A lysine projects from a helix of the DUF1659 domain-containing protein of Peptoniphilus, placing a positive charge between an aspartate and a patch of nonpolar side chains. That surface is the site for a nanobody of 121 residues. The structures and binding changes described here are a computer model's predictions, not experimental observations.

Target sequence: MAYTEKAFGAKLKIDFNGGKSANGKDLVKSKTFKNLNTEAAIENIADVADKLAGLVKFEKTAVKKIVEIEIVEG

Starting nanobody: QVQLQESGGGLEQPGGSLRLSCATSGVTSNNYDTGWYRQAPGKQRELVATFYYVGIILYADFVEGRFTISRDNAKNTVYLQMNGLRPEDTAVYYCHASIKPPGSRYETDYWGQGTQVTVSS

Structure prediction before any mutation:
């Protein structure tokens, strides 16, 4: 019995420096974008993340690819 | 040379639908972002929707789920399905592509000539 991995879908998550809370703690704000091509090159994902980050006033602190993987029986 | 050609504009009644098409020629790959902007008289051109070539889609807030962008890479064509049309959607709609030429670190913006969408009041 053989098992393989099948990429099911991907999302792009961008973390931002969200400023300070009322008591001075650093906040993180995030935005998640659906429909990321699972086979997109990392450089191209980073370029789009820069474009999307330019739409908000907060500084980008992380770019994440979230992949859902199904384990299937061959 | 890159050329963008829109079609599908016209006159509609409130609540009606239109489907815009934009064919892109003169490209060697489909690794470019493409989408739709609009400009009403006396206003600045504004984003409607963008299809980033990595698959991500962004809509302007005013779309409110009424429009759907889609892309056929085999035809280098981007579509905008516009449902629930309102008089405030009246504008010239422009196809846009952002393409980074080989050897350049900068993207170049390409625009179609525009197609008129008019929604009667």
């Amino acid at each position: 019995m053989a098992y393989t991995e099948k990429a099911f879908g991907a999302k792009l998550k961008i973390d931002f420096n969200g400023g300070k809370s009322a008591n001075g703690k650093d906040l993180v704000k995030s935005k998640t974008f659906k429909n990321l091509n699972t086979e997109a090159a990392i450089e191209n994902i980073a370029d789009v993340a820069d474009k999307l980050a330019g739409l908000v006033k907060f500084e980008k602190t992380a770019v994440k690819k979230i992949v859902e993987i199904e384990i299937v029986e061959g | 040379q890159v050329q963008l050609q829109e079609s599908g504009g016209g006159l509609e009644q409130p609540g009606g639908s239109l489907r815009l098409s934009c064919a892109t020629s003169g490209v060697t790959s489909n690794n470019y972002d493409t989408g739709w902007y609009r400009q009403a008289p006396g206003k600045q051109r504004e984003l409607v929707a963008t299809f980033y070539y990595v698959g991500i889609i962004l809509y302007a807030d005013f779309v409110e789920g009424r429009f759907t962008i889609s892309r056929d890479n085999a035809k280098n064509t981007v579509y905008l399905q516009m449902n629930g049309l309102r008089p405030e959607d009246t504008a010239v709609y422009y196809c846009h592509a952002s393409i980074k030429p080989p050897g350049s670190r900068y993207e170049t913006d390409y625009w179609g000539q525009g197609t008129q969408v008019t929604v009667s009041s």

Numbering runs sequentially along each chain and follows no antibody scheme. At the start, the target's lysine, K51, forms salt bridges with nanobody D33 (CDR1) and E107 (CDR3), while target D47 pairs with nanobody K100. In CDR2, Y52, Y53, V54 and I56 lie against the helix and the adjoining loop and strand residues. Each design is compared with its parent, the best design up to that point.

## Design 1: V54M

V54M is predicted to weaken binding. Nanobody V54 rests among target L36, A40, N44 and V48, and its backbone hydrogen-bonds to that of N37. With methionine, the model cannot place the nanobody reliably. A long, flexible side chain may fit this pocket less well than a compact, branched one.

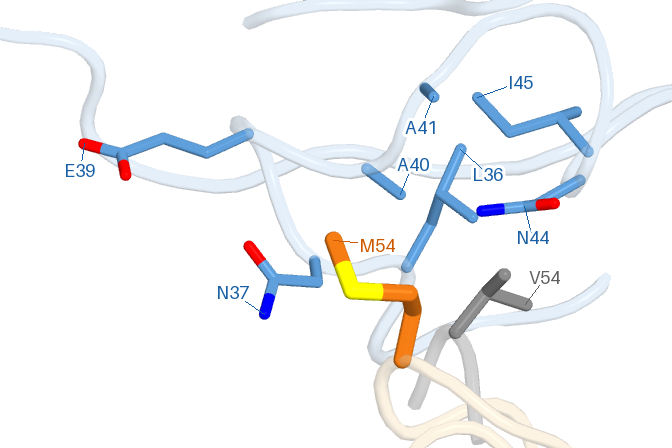
V54M laid onto the parent's pose near target L36, A40 and N44, with the old side chain gray, the new one orange and target residues blue. Each close-up shows one of several predicted models, with close polar atoms joined by dashes; the text goes by what most predictions agree on, which may be fewer bonds.

## Design 2: K100R

With K100R in CDR3, predicted affinity is about the same. The lysine's salt bridge to target D47 disappears, and arginine finds no lasting partner, which suggests the bridge contributes little. The parent is retained.

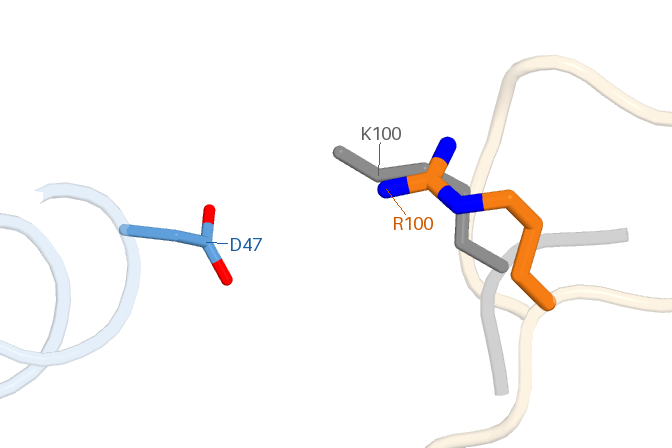
K100R beside target D47.

## Design 3: V54I

V54I is predicted to strengthen binding. Isoleucine keeps valine's contacts, reaches target I45 and adds a second hydrogen bond involving the backbone at N37. Nanobody Y53 also gains contact with target V48, although E107 now lies near the like-charged D47. The extra carbon probably fills the pocket better while preserving the branch next to the backbone. This design becomes the parent.

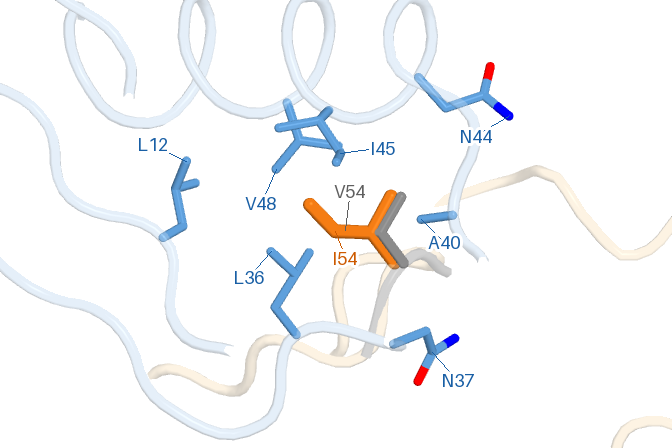
V54I among target L36, N37, A40, I45 and V48.

## Design 4: I54R and G55S

Predicted affinity is much lower with I54R and G55S, and no dependable pose emerges. Arginine brings a charge to a largely nonpolar pocket, while serine adds a side chain where nanobody G55 only grazes target K34, N35 and N37. Either could be responsible.

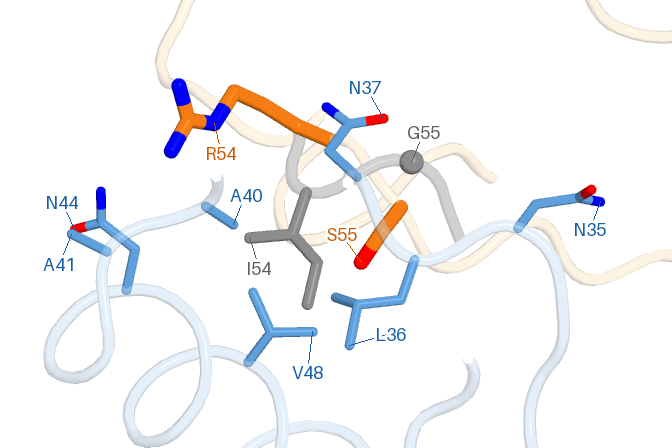
I54R and G55S superimposed on the parent's pose near target N35, L36 and N37.

## Design 5: I54Q

I54Q is predicted to weaken binding sharply, leaving the nanobody's placement uncertain. Glutamine's amide would sit where isoleucine meets target L36, I45 and V48, probably giving up water with few hydrogen bonds in return.

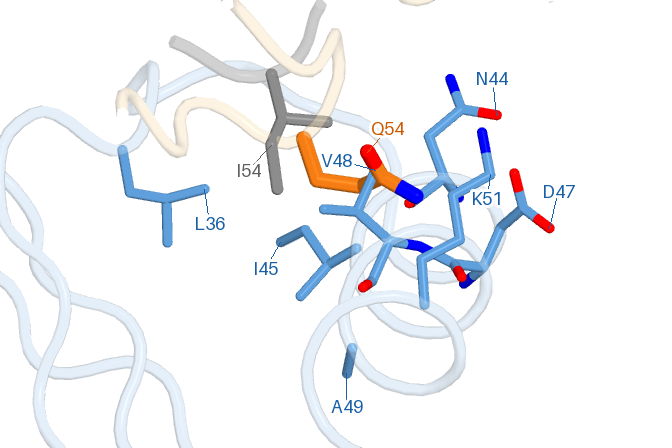
I54Q laid onto the parent's pose near target L36, I45 and V48.

## Design 6: D33F

Predicted affinity is lower with D33F. The ring lies against target V48 and K51, but the salt bridge to K51 is gone. Nanobody Y52 also loses contact with K51, and I54 loses its extra hydrogen bond to N37. The new nonpolar contact apparently does not repay these losses.

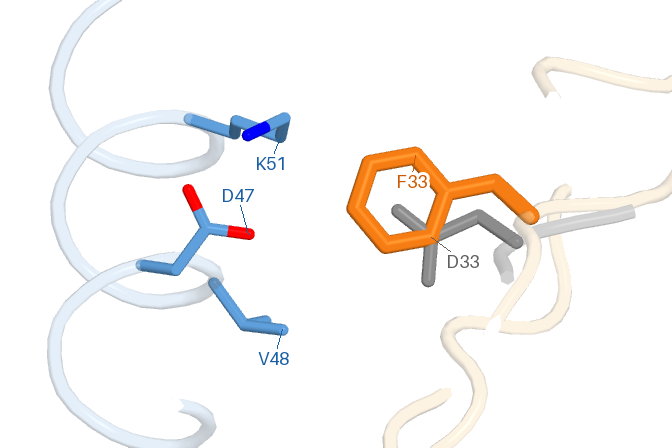
D33F beside target D47, V48 and K51.

## Design 7: G55N and I56D

Together, G55N and I56D are predicted to weaken binding greatly, and the model settles on no clear pose. Nanobody I56 normally covers target L12, F33 and L36, an unwelcoming surface for a carboxylate. That is a plausible cause, but the loss of glycine may also matter.

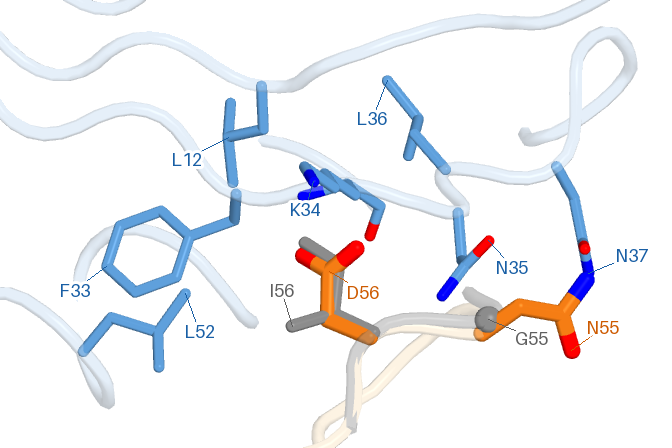
G55N and I56D superimposed on the parent's pose near target L12, F33 and L36.

## Design 8: G55T and E107G

G55T with E107G gives much lower predicted affinity and no trustworthy pose. Threonine may crowd the target loop around N35, while glycine removes both the salt bridge to target K51 and the repulsion from D47. Their effects cannot be separated.

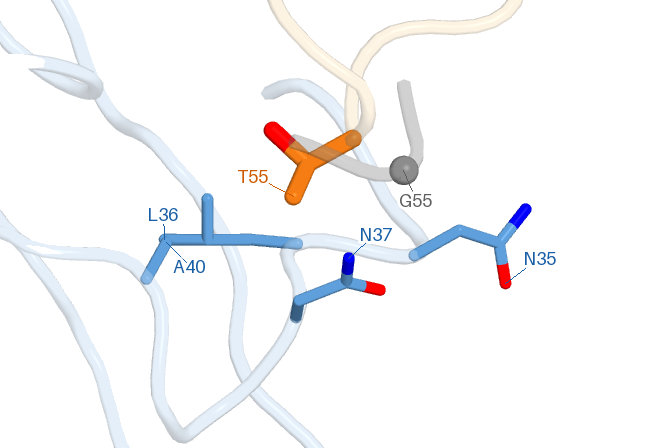
G55T laid onto the parent's pose near target N35, L36 and N37.

## Design 9: I54T

For I54T, predicted affinity is far lower, and the complex cannot be modelled with confidence. Threonine is branched like valine and isoleucine but presents a hydroxyl to the pocket around target L36 and V48. Shape alone seems insufficient without a nonpolar surface.

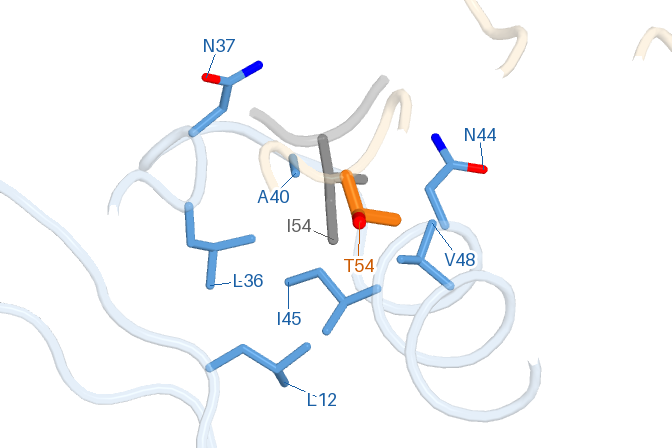
I54T superimposed on the parent's pose among target L36, A40, I45 and V48.

## Design 10: I54Y and G55Y

The pair I54Y and G55Y is predicted to weaken binding severely, with no reliable placement. Two large rings replace a fitted isoleucine and a glycine beside target L36 and N37. Crowding is likely, though neither ring can be singled out.

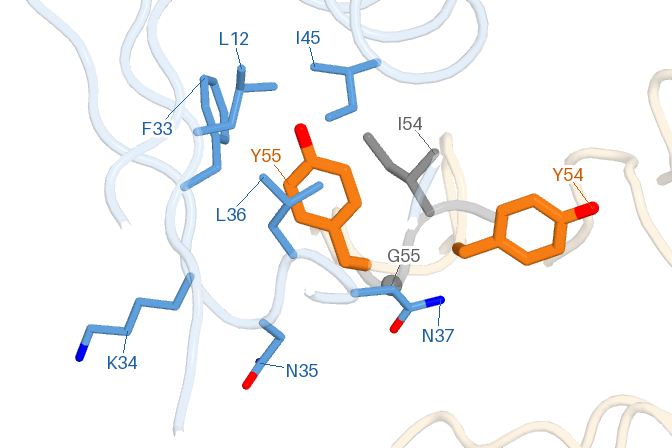
I54Y and G55Y laid onto the parent's pose near target F33, L36 and N37.

## Design 11: E107Y

Predicted affinity is higher with E107Y. Glutamate paired with target K51 but also sat close to D47. Tyrosine removes that repulsion and lies against K51, which gains a hydrogen bond from nanobody S98. These changes appear to outweigh losing the salt bridge and I54's extra hydrogen bond to N37. The mutation is carried forward in the new parent.

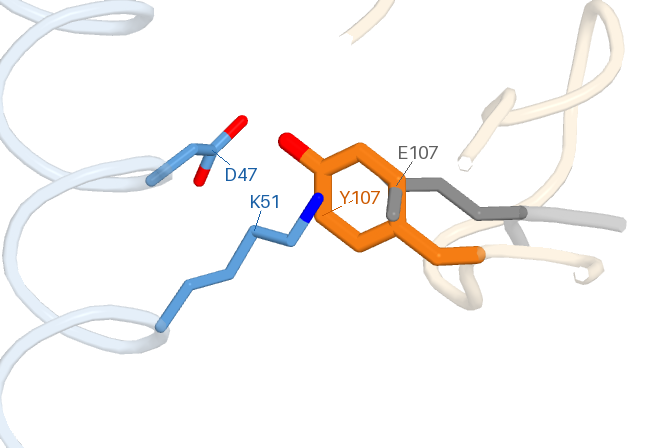
E107Y beside target D47 and K51.

## Design 12: I54R and G55R

Combining I54R and G55R is predicted to weaken binding markedly, and the pose becomes uncertain. Two long, charged side chains are probably hard to accommodate where isoleucine and glycine meet target L36 and N37. As in design 4, the effect of I54R is not isolated.

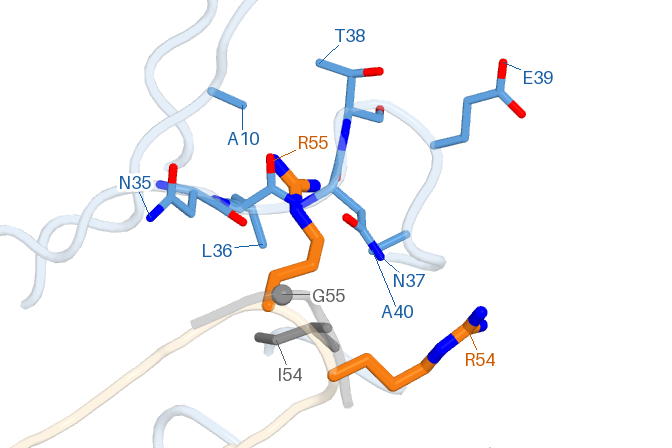
I54R and G55R superimposed on the parent's pose near target N35, L36 and N37.

## Design 13: N31H and I54L

With N31H and I54L, predicted affinity is much lower and no convincing pose is found. Nanobody N31, in CDR1, only brushes target N44, and histidine adds bulk there. Leucine stays nonpolar but branches farther from the backbone than isoleucine. The pocket may be sensitive to that difference, though histidine could equally be the cause.

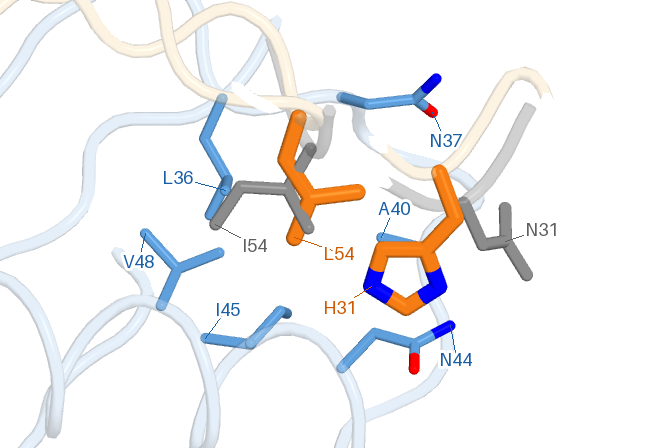
N31H and I54L, with target L36, N44, I45 and V48.

## Design 14: L58I and S98V

L58I plus S98V is predicted to weaken binding substantially, leaving no dependable pose. Nanobody L58 makes only marginal contact with target L52 and L55, and valine cannot replace S98's hydrogen bond to K51. The contacts do not clearly explain so large a drop.

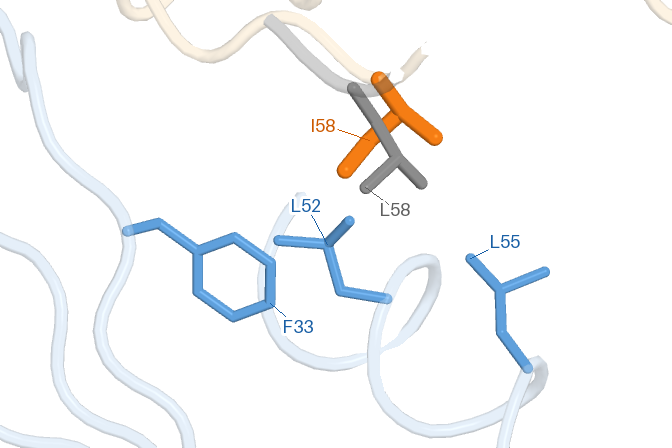
L58I near target F33, L52 and L55.

## Design 15: Y52F and Y53K

Y52F and Y53K together are predicted to strengthen binding. Phenylalanine keeps tyrosine's contacts with target V48, K51 and L52, so the hydroxyl looks dispensable. Nanobody K53 still lies along target N44 and V48 and forms a salt bridge with D47, as K100 loses its own. The hydrogen bond from Y53 to N44 goes, but nanobody N31 supplies one.

There are possible costs: K53 is near target K51, nanobody D33 is near D47, and Y107 leaves K51. The new salt bridge may help, but neither mutation is tested alone. Both pass into the new parent.

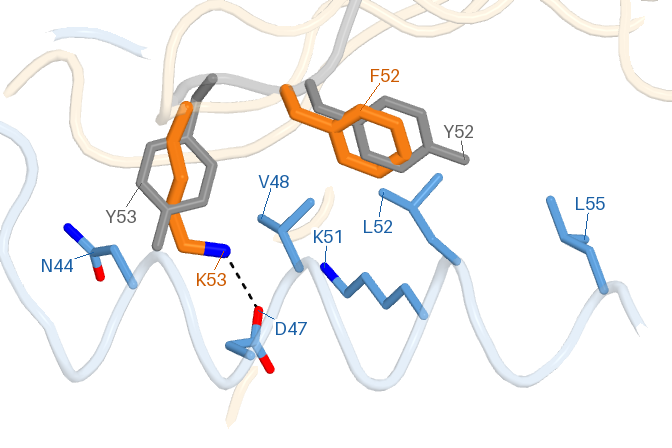
Y52F and Y53K against target N44, D47, V48, K51 and L52.

## Design 16: I56Q

Predicted affinity is far lower for I56Q, and the model finds no secure placement. In this parent, nanobody I56 rests on target L12 and F33. An amide probably suits that greasy patch poorly, consistent with the aspartate in design 7.

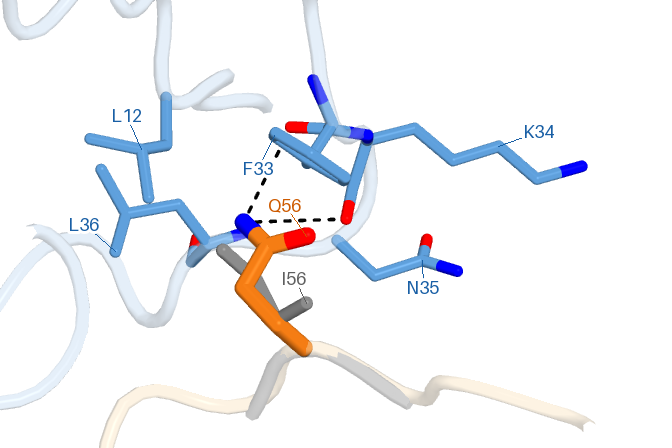
I56Q near target L12, F33 and L36.

## Design 17: G55Q

G55Q is predicted to weaken binding. Where glycine only skims target N35 and N37, glutamine hydrogen-bonds to the N35 backbone and lies against N37, and nanobody I56 regains L36. These added contacts do not explain the decline. Glycine may permit a loop conformation that other residues strain.

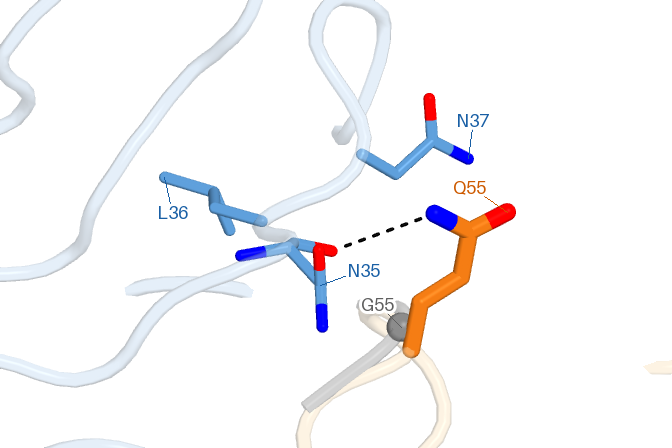
G55Q beside target N35, L36 and N37.

## What this target wants

The best is design 15, carrying Y52F, Y53K, V54I and E107Y. Its predicted affinity is much higher than the starting nanobody's, with moderate confidence in the modelled interface.

Final nanobody: QVQLQESGGGLEQPGGSLRLSCATSGVTSNNYDTGWYRQAPGKQRELVATFFKIGIILYADFVEGRFTISRDNAKNTVYLQMNGLRPEDTAVYYCHASIKPPGSRYYTDYWGQGTQVTVSS

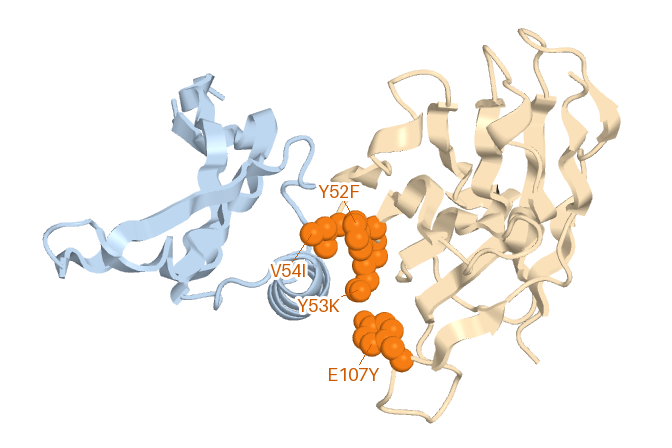
The final complex, with the target pale blue, the nanobody pale orange and side chains that differ from the start shown as orange spheres.

The predictions favor a closely fitted, nonpolar CDR2. Position 54 prefers isoleucine, ahead of valine, in the pocket of target L36, A40, N44, I45 and V48, with its backbone bonded to N37. Isoleucine at 56 covers target L12 and F33, and an aromatic ring at 52 covers V48, K51 and L52. Glycine at 55 fares better in the model than any design that replaces it.

Around the helix's charged pair, the predictions favor aspartate at 33 for target K51 and an uncharged tyrosine at 107, which ends up against D47. The best design also has K53 pairing with D47, S98 bonding to K51 and N31 bonding to N44, though their individual contributions are not isolated. The predictions argue against polar side chains at 54 or 56, a long flexible one at 54, trading D33 for a ring, and a glutamate at 107 beside target D47.